The target was the 3-hydroxyacyl-[acyl-carrier-protein] dehydratase FabZ from Actinomycetes.

Target sequence: MTAYGIDRIKNTIPHRGEMLLVDRVTQVTPGESLTALKAVSGNEPCYTPLGQDAAAADYAYPTSLVIESWAQSAVLLSVWENPNPDVLAGKVELAGAINEVAFGVRVHPGDVLEHRVRLVKSVDETAILAGETYAAGREVLRISSFVVALRDVSELLPAPDRALSKV

Starting nanobody, numbered sequentially: EVQLVESGGGLVKPGGSLRLSCAASGFTIDGKANFWFRQAPGKEREFVSAIGWLGTTYYADSVKGRFTISRDNAKNSLYLQMNSLRAEDTAVYYCVTVLYEDDEFKTYWGQGTLVTVSS

Co-folded model of the target and the binder:
Amino acid sequence: MTAYGIDRIKNTIPHRGEMLLVDRVTQVTPGESLTALKAVSGNEPCYTPLGQDAAAADYAYPTSLVIESWAQSAVLLSVWENPNPDVLAGKVELAGAINEVAFGVRVHPGDVLEHRVRLVKSVDETAILAGETYAAGREVLRISSFVVALRDVSELLPAPDRALSKV
Amino acid sequence: EVQLVESGGGLVKPGGSLRLSCAASGFTIDGKANFWFRQAPGKEREFVSAIGWLGTTYYADSVKGRFTISRDNAKNSLYLQMNSLRAEDTAVYYCVTVLYEDDEFKTYWGQGTLVTVSS
């Protein structure tokens, strides 16, 4: 089984520090599917505000972060063939709708999230992705569609005139 | 109606600091991609900084380490903290947002705010 570590991930997407929520890619079929892992640690920044009174249930990993971790895996699939680690050299990721989200079991420190992503449709650098997240073989998250696009920052400029020129 | 209104521009000496604000209305800034662009006199508009829908920040090489993009969801506002300003930072600065509407991504621009860096 070929795996790609954090070094390839950092060379594929621009997320850094506390915002980087993917640790390893364990399977990729470019243009089709990707599987990625996120280990959930007791030292995650989301737990910093919890005091000595916090119970085990208070350490449930926030579902919003499960979604973000899955979405970063979706971006990894979308740009696997055209890495975008630096906006000046690449494109900015845009997110549209996330549809039909279903939540399953809760996740706690010591669990490993397994994100499965598949490309449903791709047109004009807009992609629709779908998939699931598992922990120990149990479903944590299911997403029927996630719309993403990659845009060169020059594409955001007002419509140019008939010729590209400096005036 | 989507509107972006920049403020905070002005005259500042080289090495100084300035904070730009962009008040958004007609939509919620949270979970969107937001940008700062600028246009110096006689030049094309150019990318300055972005904050992605996940909160990831991006910077043009010319401003890395000097500028910081941020947003305040409670105030529905985008900010650009500009430190160690240089003469080449003189430009009109534009706030930009991309929204997903009618099954497509649409780009919205503010009117701009002028920053002048001069002795």
């Amino acid at each position: 089984m070929t795996a790609y570590g954090i070094d390839r991930i950092k060379n594929t997407i621009p997320h850094r520090g506390e915002m980087l929520l993917v640790d390893r890619v364990t399977q990729v079929t470019p243009g089709e599917s990707l599987t990625a892992l996120k280990a959930v640690s007791g030292n995650e920044p989301c737990y910093t505000p919890l005091g000595q009174d916090a119970a085990a249930a208070d350490y449930a990993y926030p579902t919003s972060l499960v979604i973000e971790s899955w979405a970063q895996s979706a971006v990894l699939l979308s740009v696997w063939e055209n890495p975008n680690p630096d906006v000046l050299a690449g494109k900015v990721e845009l997110a549209g709708a996330i549809n039909e989200v279903a939540f399953g079991v809760r996740v706690h420190p010591g669990d490993v999230l397994e994100h499965r992503v598949r490309l449903v449709k791709s047109v004009d650098e807009t992609a629709i992705l779908a998939g699931e997240t598992y922990a120990a073989g149990r479903e944590v998250l299911r997403i029927s569609s996630f719309v993403v696009a990659l845009r060169d920052v020059s594409e955001l400029l007002p419509a140019p005139d008939r010729a590209l020129s400096k005036v | 109606e989507v509107q972006l209104v920049e403020s905070g521009g002005g005259l500042v000496k080289p090495g100084g600091s300035l904070r730009l604000s962009c008040a958004a209305s007609g939509f919620t800034i949270d979970g969107k991609a937001n940008f700062w662009f600028r246009q110096a006199p006689g030049k094309e508009r150019e990318f300055v900084s972005a904050i992605g829908w996940l909160g990831t920040t991006y910077y043009a090489d010319s401003v890395k380490g000097r500028f910081t993009i941020s947003r305040d969801n409670a105030k529905n506002s985008l900010y650009l903290q500009m430190n160690s300003l240089r003469a080449e930072d003189t430009a009109v600065y534009y706030c930009v947002t991309v929204l997903y509407e009618d099954d497509e991504f649409k780009t919205y621009w503010g009117q701009g705010t002028l920053v002048t860096v001069s002795s």

All structures and changes in binding described here were computed predictions, and none was checked by experiment.

## Trial 1: V98F/Y100L

The CDR3 swaps V98F/Y100L scored far below the starting design, which served as the first reference. Val98 had rested against target Leu94 and Leu156, and Tyr100 against target Gly96 and Val147. The variant could not be placed reliably on the target, so its contacts were unknown. Phenylalanine may have crowded a space suited to valine, or leucine may have been a poor substitute for a flat ring.

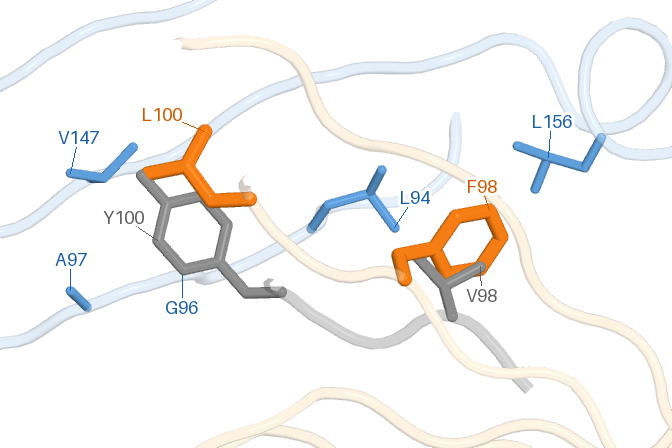
V98F and Y100L near target Leu94, Gly96, Val147 and Leu156, with old side chains gray, new ones orange and target residues blue. Each close-up shows one of several predicted models, with close polar atoms joined by dashes; the description keeps to bonds found in a majority of the models.

## Trial 2: F35V/L54H

F35V/L54H was computed to be unfavorable. In the reference, Phe35 of CDR1 covered target Val92 and Leu156, while Leu54 of CDR2 lay against target Glu68. No trustworthy pose emerged for the variant. Shrinking Phe35 plausibly uncovered a hydrophobic patch, although the histidine could also have been responsible.

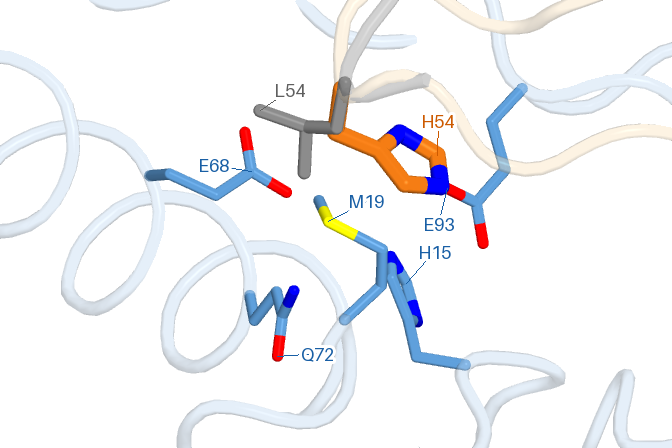
L54H among target His15, Met19, Glu68, Gln72 and Glu93.

## Trial 3: A33Q/T56S

A33Q/T56S scored above the reference and replaced it. Ala33 in CDR1 had only grazed target Leu94, whereas glutamine packed against it and hydrogen-bonded to the backbone of target Ala95. In CDR2, Ser56 made less contact with target His15 than threonine had, and Trp53 lost target Leu94. Glutamine's reach to the strand backbone was the likelier source of the gain, though the swaps were not separated.

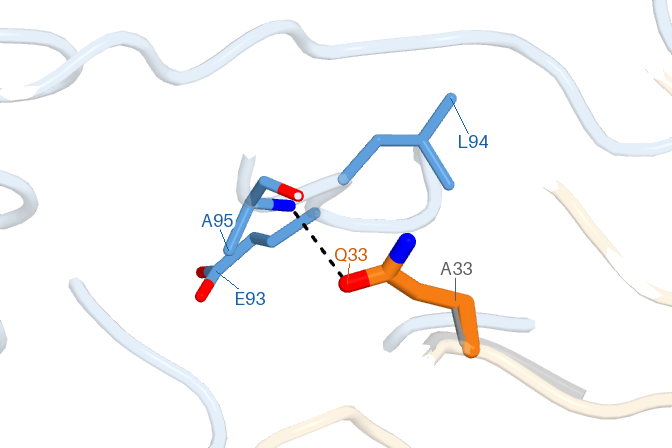
A33Q beside target Glu93, Leu94 and Ala95.

## Trial 4: Q33H/Y100F

The pair Q33H/Y100F scored below the new reference. His33 kept the backbone hydrogen bond to target Ala95, and Phe100 covered target Gly96, Ala97 and Val147 just as tyrosine had. Elsewhere, binder Trp53 gained target Ile98 and binder Val98 lost target Leu156. With so much preserved, the contacts offered no clear explanation.

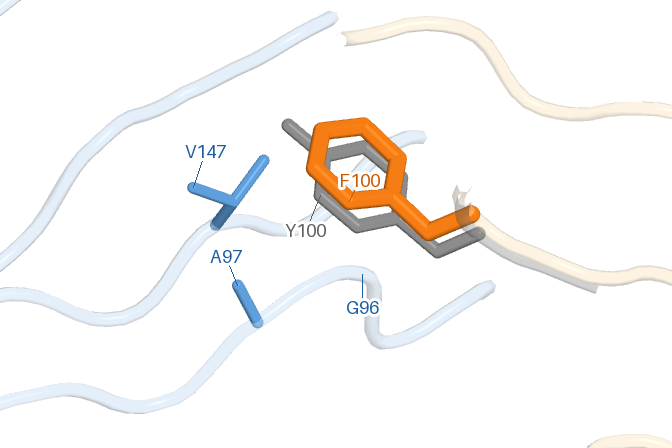
Y100F with target Gly96, Ala97 and Val147.

## Trial 5: T107V

T107V scored about level with the reference and was not kept. Threonine and valine have similar shapes, and at this CDR3 position both leaned on target Leu156, although binder Val98 lost touch with that leucine in the variant. The threonine hydroxyl appeared to matter little.

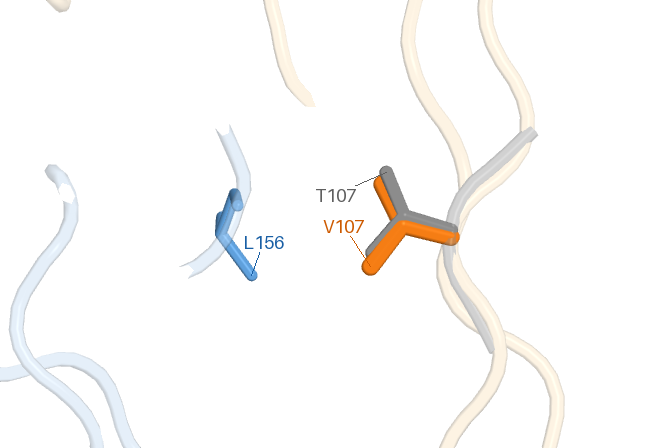
T107V next to target Leu156.

## Trial 6: S56L/V98F

S56L/V98F was computed to be strongly unfavorable. Ser56 had lightly brushed target His15 and Met19, and Val98 had sat against target Leu94 and Leu156; the variant had no dependable pose. Both designs containing Phe98 had now behaved this way, suggesting that the ring was too bulky, although each carried a second swap.

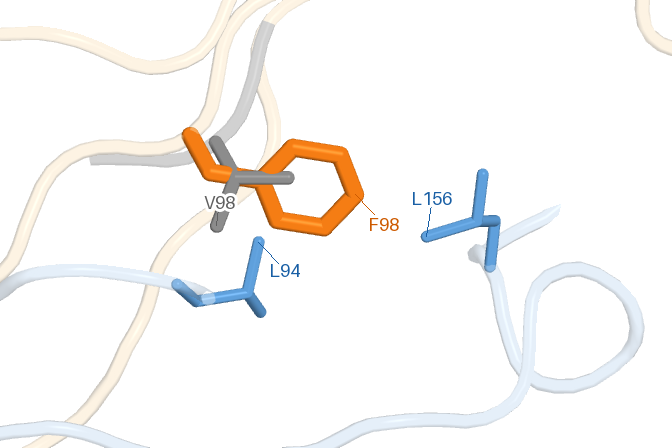
V98F with target Leu94 and Leu156.

## Trial 7: Y100W

On its own, Y100W was computed to be roughly neutral, so tyrosine stayed. Tryptophan retained target Gly96 and Val147 but gave up Ala97. Glycine has no side chain and leaves the strand backbone open to a flat ring, and either ring apparently served.

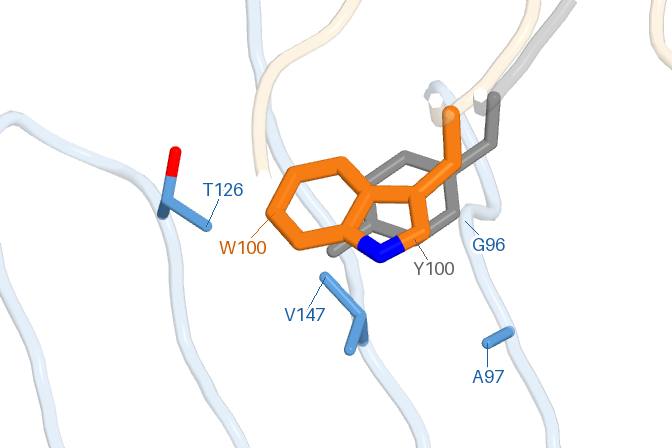
Y100W near target Gly96, Ala97, Thr126 and Val147.

## Trial 8: G52L

The single swap G52L was computed to be favorable and was carried into the reference. Gly52 in CDR2 had made no lasting contact, but leucine reached target Val92. The added side chain probably filled vacant space and buried more of the hydrophobic strand that binder Phe35 already touched.

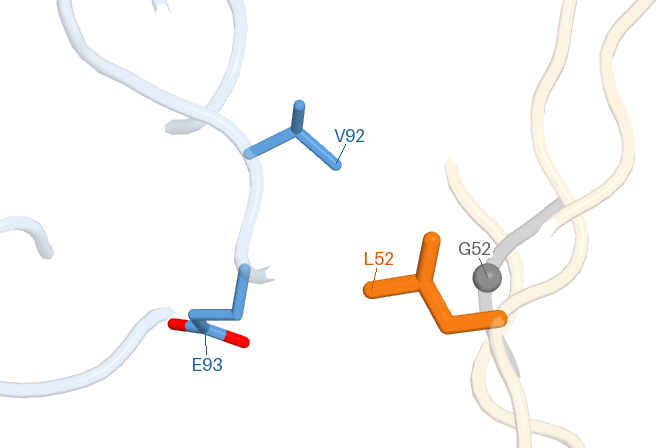
G52L beside target Val92 and Glu93.

## Trial 9: Q33A/Y58H

With Q33A/Y58H, the design scored below the reference. Returning to alanine removed the hydrogen bond to target Ala95 and left only a glancing contact with target Leu94. In CDR2, Tyr58 had spanned target Pro14 and Val87, while the smaller histidine reached only Val87. The result agreed with a useful role for Gln33, but either loss could have contributed.

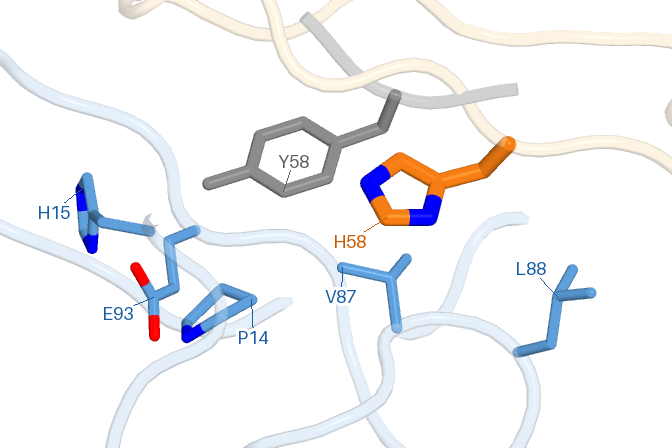
Y58H among target Pro14, His15, Val87, Leu88 and Glu93.

## Trial 10: S56V/K106Y

S56V/K106Y scored above the reference, and both swaps were retained. Serine had merely skimmed target His15, Met19 and Glu68, whereas valine settled against the first two, as suits a compact nonpolar side chain. Neither lysine nor tyrosine at CDR3 position 106 held a steady contact, yet binder Tyr108 gained target Leu164 while binder Val98 lost target Leu156. The benefit may have come from direct packing by Val56, an indirect adjustment of CDR3, or both.

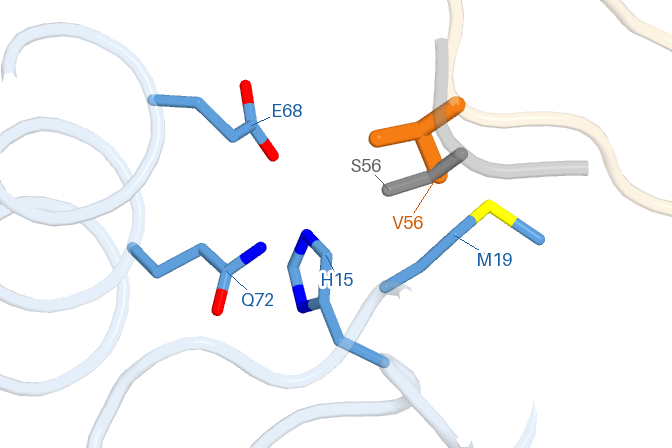
S56V with target His15, Met19, Glu68 and Gln72.

## Trial 11: W53F/Y100W

W53F/Y100W was computed to be unfavorable. Trp53 had touched target Ala95, Ile98 and Phe146; the smaller phenylalanine lost Ile98 and met target Glu93 instead. Trp100 exchanged target Ala97 for Thr126. Because Y100W had been neutral in an earlier reference, suspicion fell mainly on position 53.

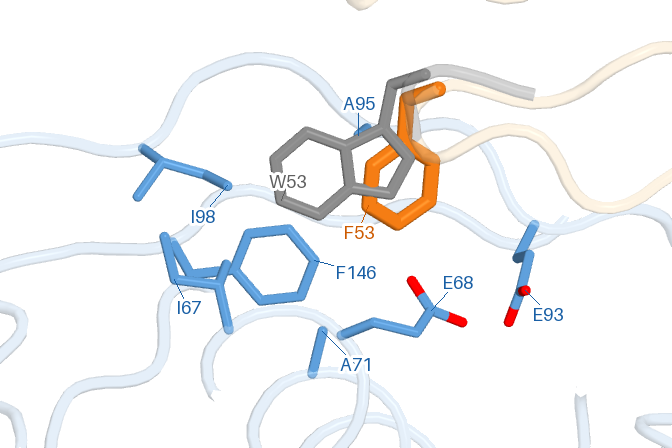
W53F among target Glu93, Ala95, Ile98 and Phe146.

## Trial 12: V56Y/Y100T

The variant V56Y/Y100T scored far below the reference. Tyr56 kept target His15 and Met19 and added a hydrogen bond to target Gln72, and binder Tyr106 picked up target Ser165. Thr100, however, scarcely reached target Gly96 and Ala97 and lost Val147. Removing the ring from that strand probably outweighed the new contacts, though the bulk of Tyr56 may have had its own cost.

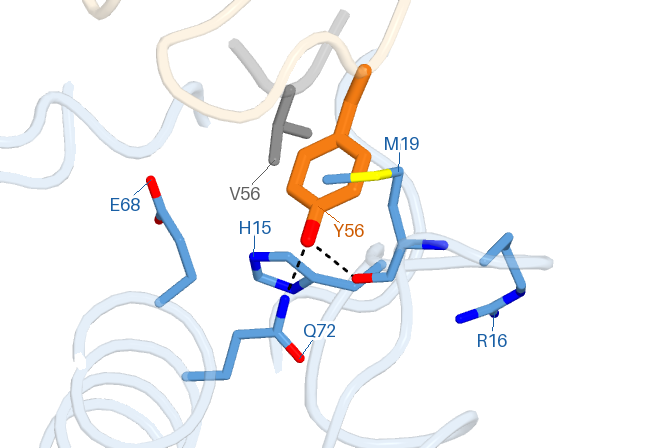
V56Y near target His15, Met19 and Gln72.

## Trial 13: W53F

Tested alone, W53F scored below the reference. Phenylalanine again kept target Ala95 and Phe146 while trading Ile98 for Glu93, and binder Val56 slipped away from target Met19. This isolated the cost suspected in trial 11. The larger indole presumably spanned the hydrophobic strand residues more fully than a single ring could.

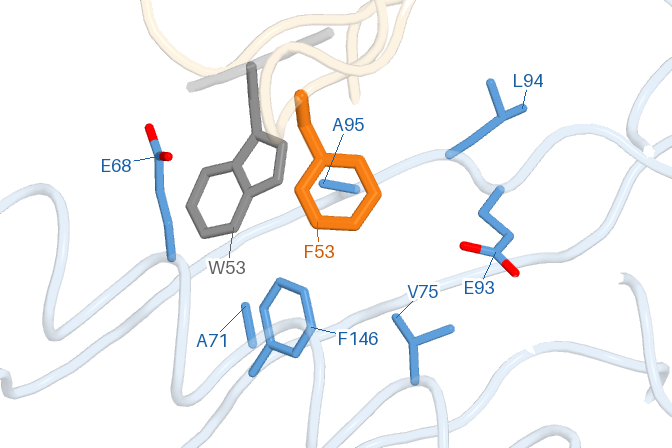
W53F with target Glu93, Leu94, Ala95 and Phe146.

## Trial 14: T57F/F105Y

T57F/F105Y was computed to be highly unfavorable. Position 57 in CDR2 had no stable contact before or after. Phe105 in CDR3 had covered target Leu94, Ala95, Gly96, Val147 and Ala149. Tyrosine lost Val147, despite gaining hydrogen bonds to the backbones of target Leu94 and Gly96, along with packing and a main-chain hydrogen bond at target Val167. Burying a hydroxyl costs its interactions with water, and the new bonds may not have repaid that. An indirect effect of Phe57 remained possible.

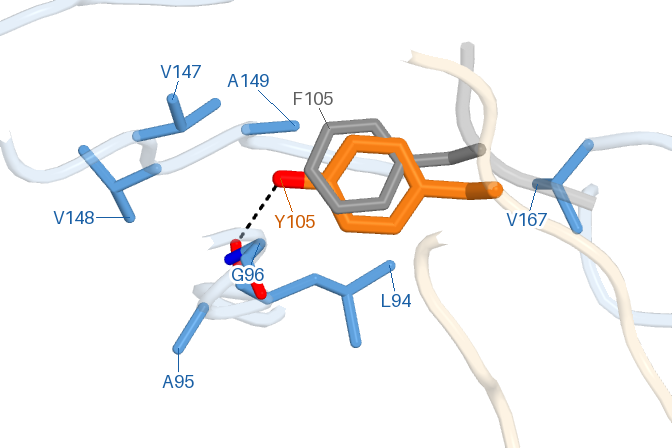
F105Y among target Leu94, Gly96, Val147, Ala149 and Val167.

## Trial 15: W53F/V56M

Together, W53F/V56M scored below the reference. Phe53 once more failed to reach target Ile98, while Met56 touched target His15 and Met19 as valine had. The known cost of W53F seemed enough to explain the result, and methionine did not rescue it.

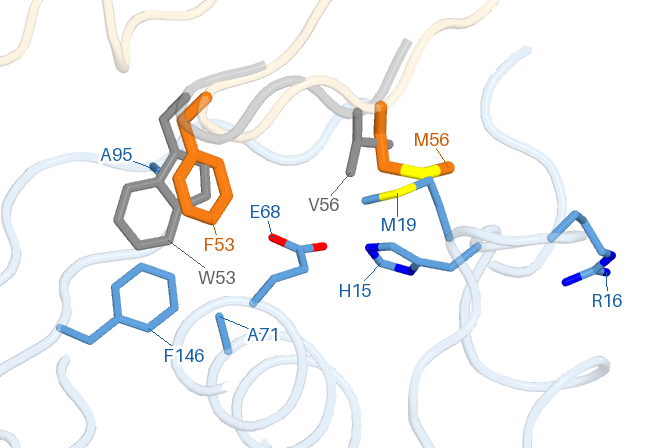
W53F and V56M near target His15, Met19, Ala95 and Phe146.

## Trial 16: F105M/Y108F

The CDR3 pair F105M/Y108F scored far below the reference. Methionine held target Leu94 and Ala149 and formed a main-chain hydrogen bond with target Val167, but let go of Ala95, Gly96 and Val147. Phe108 preserved the contact with target Leu164. The likelier cause was therefore position 105, where a flexible chain covered less of the strands than the flat ring had.

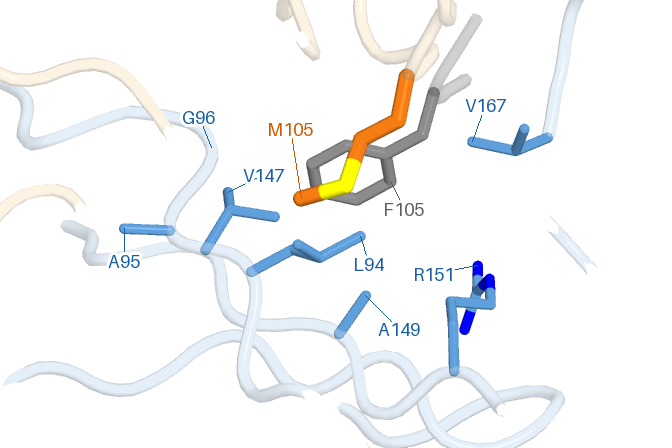
F105M with target Leu94, Ala95, Gly96, Val147 and Ala149.

## Trial 17: Y58K/Y100W

Y58K/Y100W was computed to be unfavorable by a wide margin. Lys58 lay against target Val87 and Leu88 and hydrogen-bonded to the Val87 backbone, but lacked tyrosine's contact with target Pro14. The losses spread: binder Phe37, Phe47 and Val56 parted from target Val153, Leu88 and Met19, respectively. Trp100 kept tyrosine's partners and had earlier been tolerated, so the lysine probably unsettled the interface.

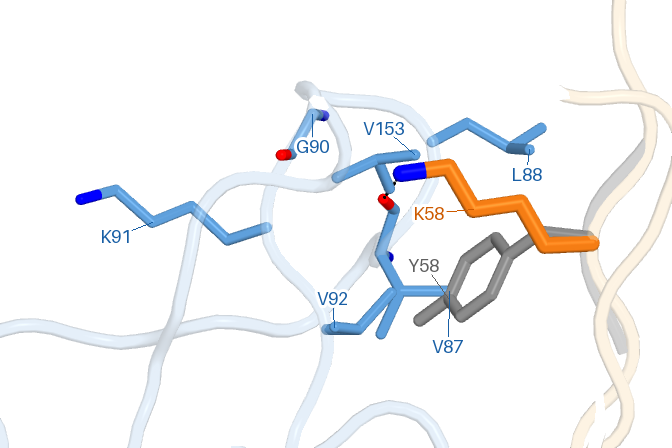
Y58K near target Val87, Leu88 and Val153, with the old binder laid onto the new pose.

## The final design and its interface

The best design was the reference established in trial 10. It carried A33Q/G52L/T56V/K106Y and scored far above the start, with moderate confidence in its predicted interface.

Final sequence: EVQLVESGGGLVKPGGSLRLSCAASGFTIDGKQNFWFRQAPGKEREFVSAILWLGVTYYADSVKGRFTISRDNAKNSLYLQMNSLRAEDTAVYYCVTVLYEDDEFYTYWGQGTLVTVSS

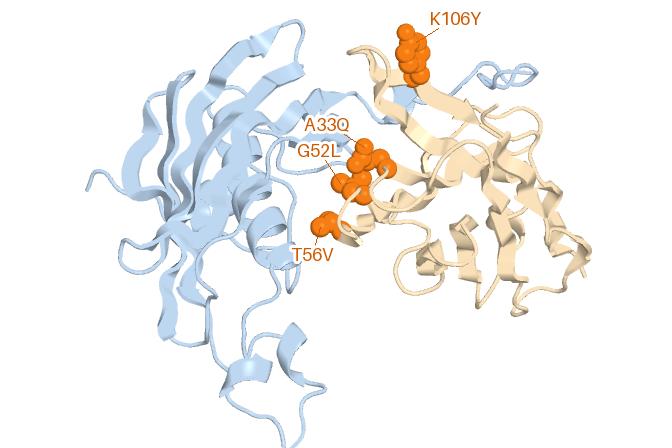
The whole final complex, with the target pale blue, the binder pale orange and side chains that differ from the start as orange spheres.

The predictions favored broad hydrophobic coverage of the target strands bearing Val92 to Ile98 and Phe146 to Ala149. On the binder, this meant tryptophan at 53, phenylalanine at 105, tyrosine or tryptophan at 100, and leucine at 52. Glutamine at 33, bonding to the strand backbone, and valine at 56, against target His15 and Met19, also belonged to favorable designs, though neither was tested alone. Around this center, binder Phe35 and Tyr58 and the unvaried framework residues Phe37, Arg45, Phe47 and Trp109 extended the packing onto neighboring helical and loop residues.

The predictions disfavored a smaller ring at 53. On the less certain evidence of paired swaps, they also argued against bulk at 98, loss of the ring at 35, 100 or 105, a hydroxyl at 105, and histidine or lysine at 58. Extra hydrogen bonds did not rescue designs that gave up nonpolar packing, so the favored binder kept its aromatic contacts and added modest side chains where space remained.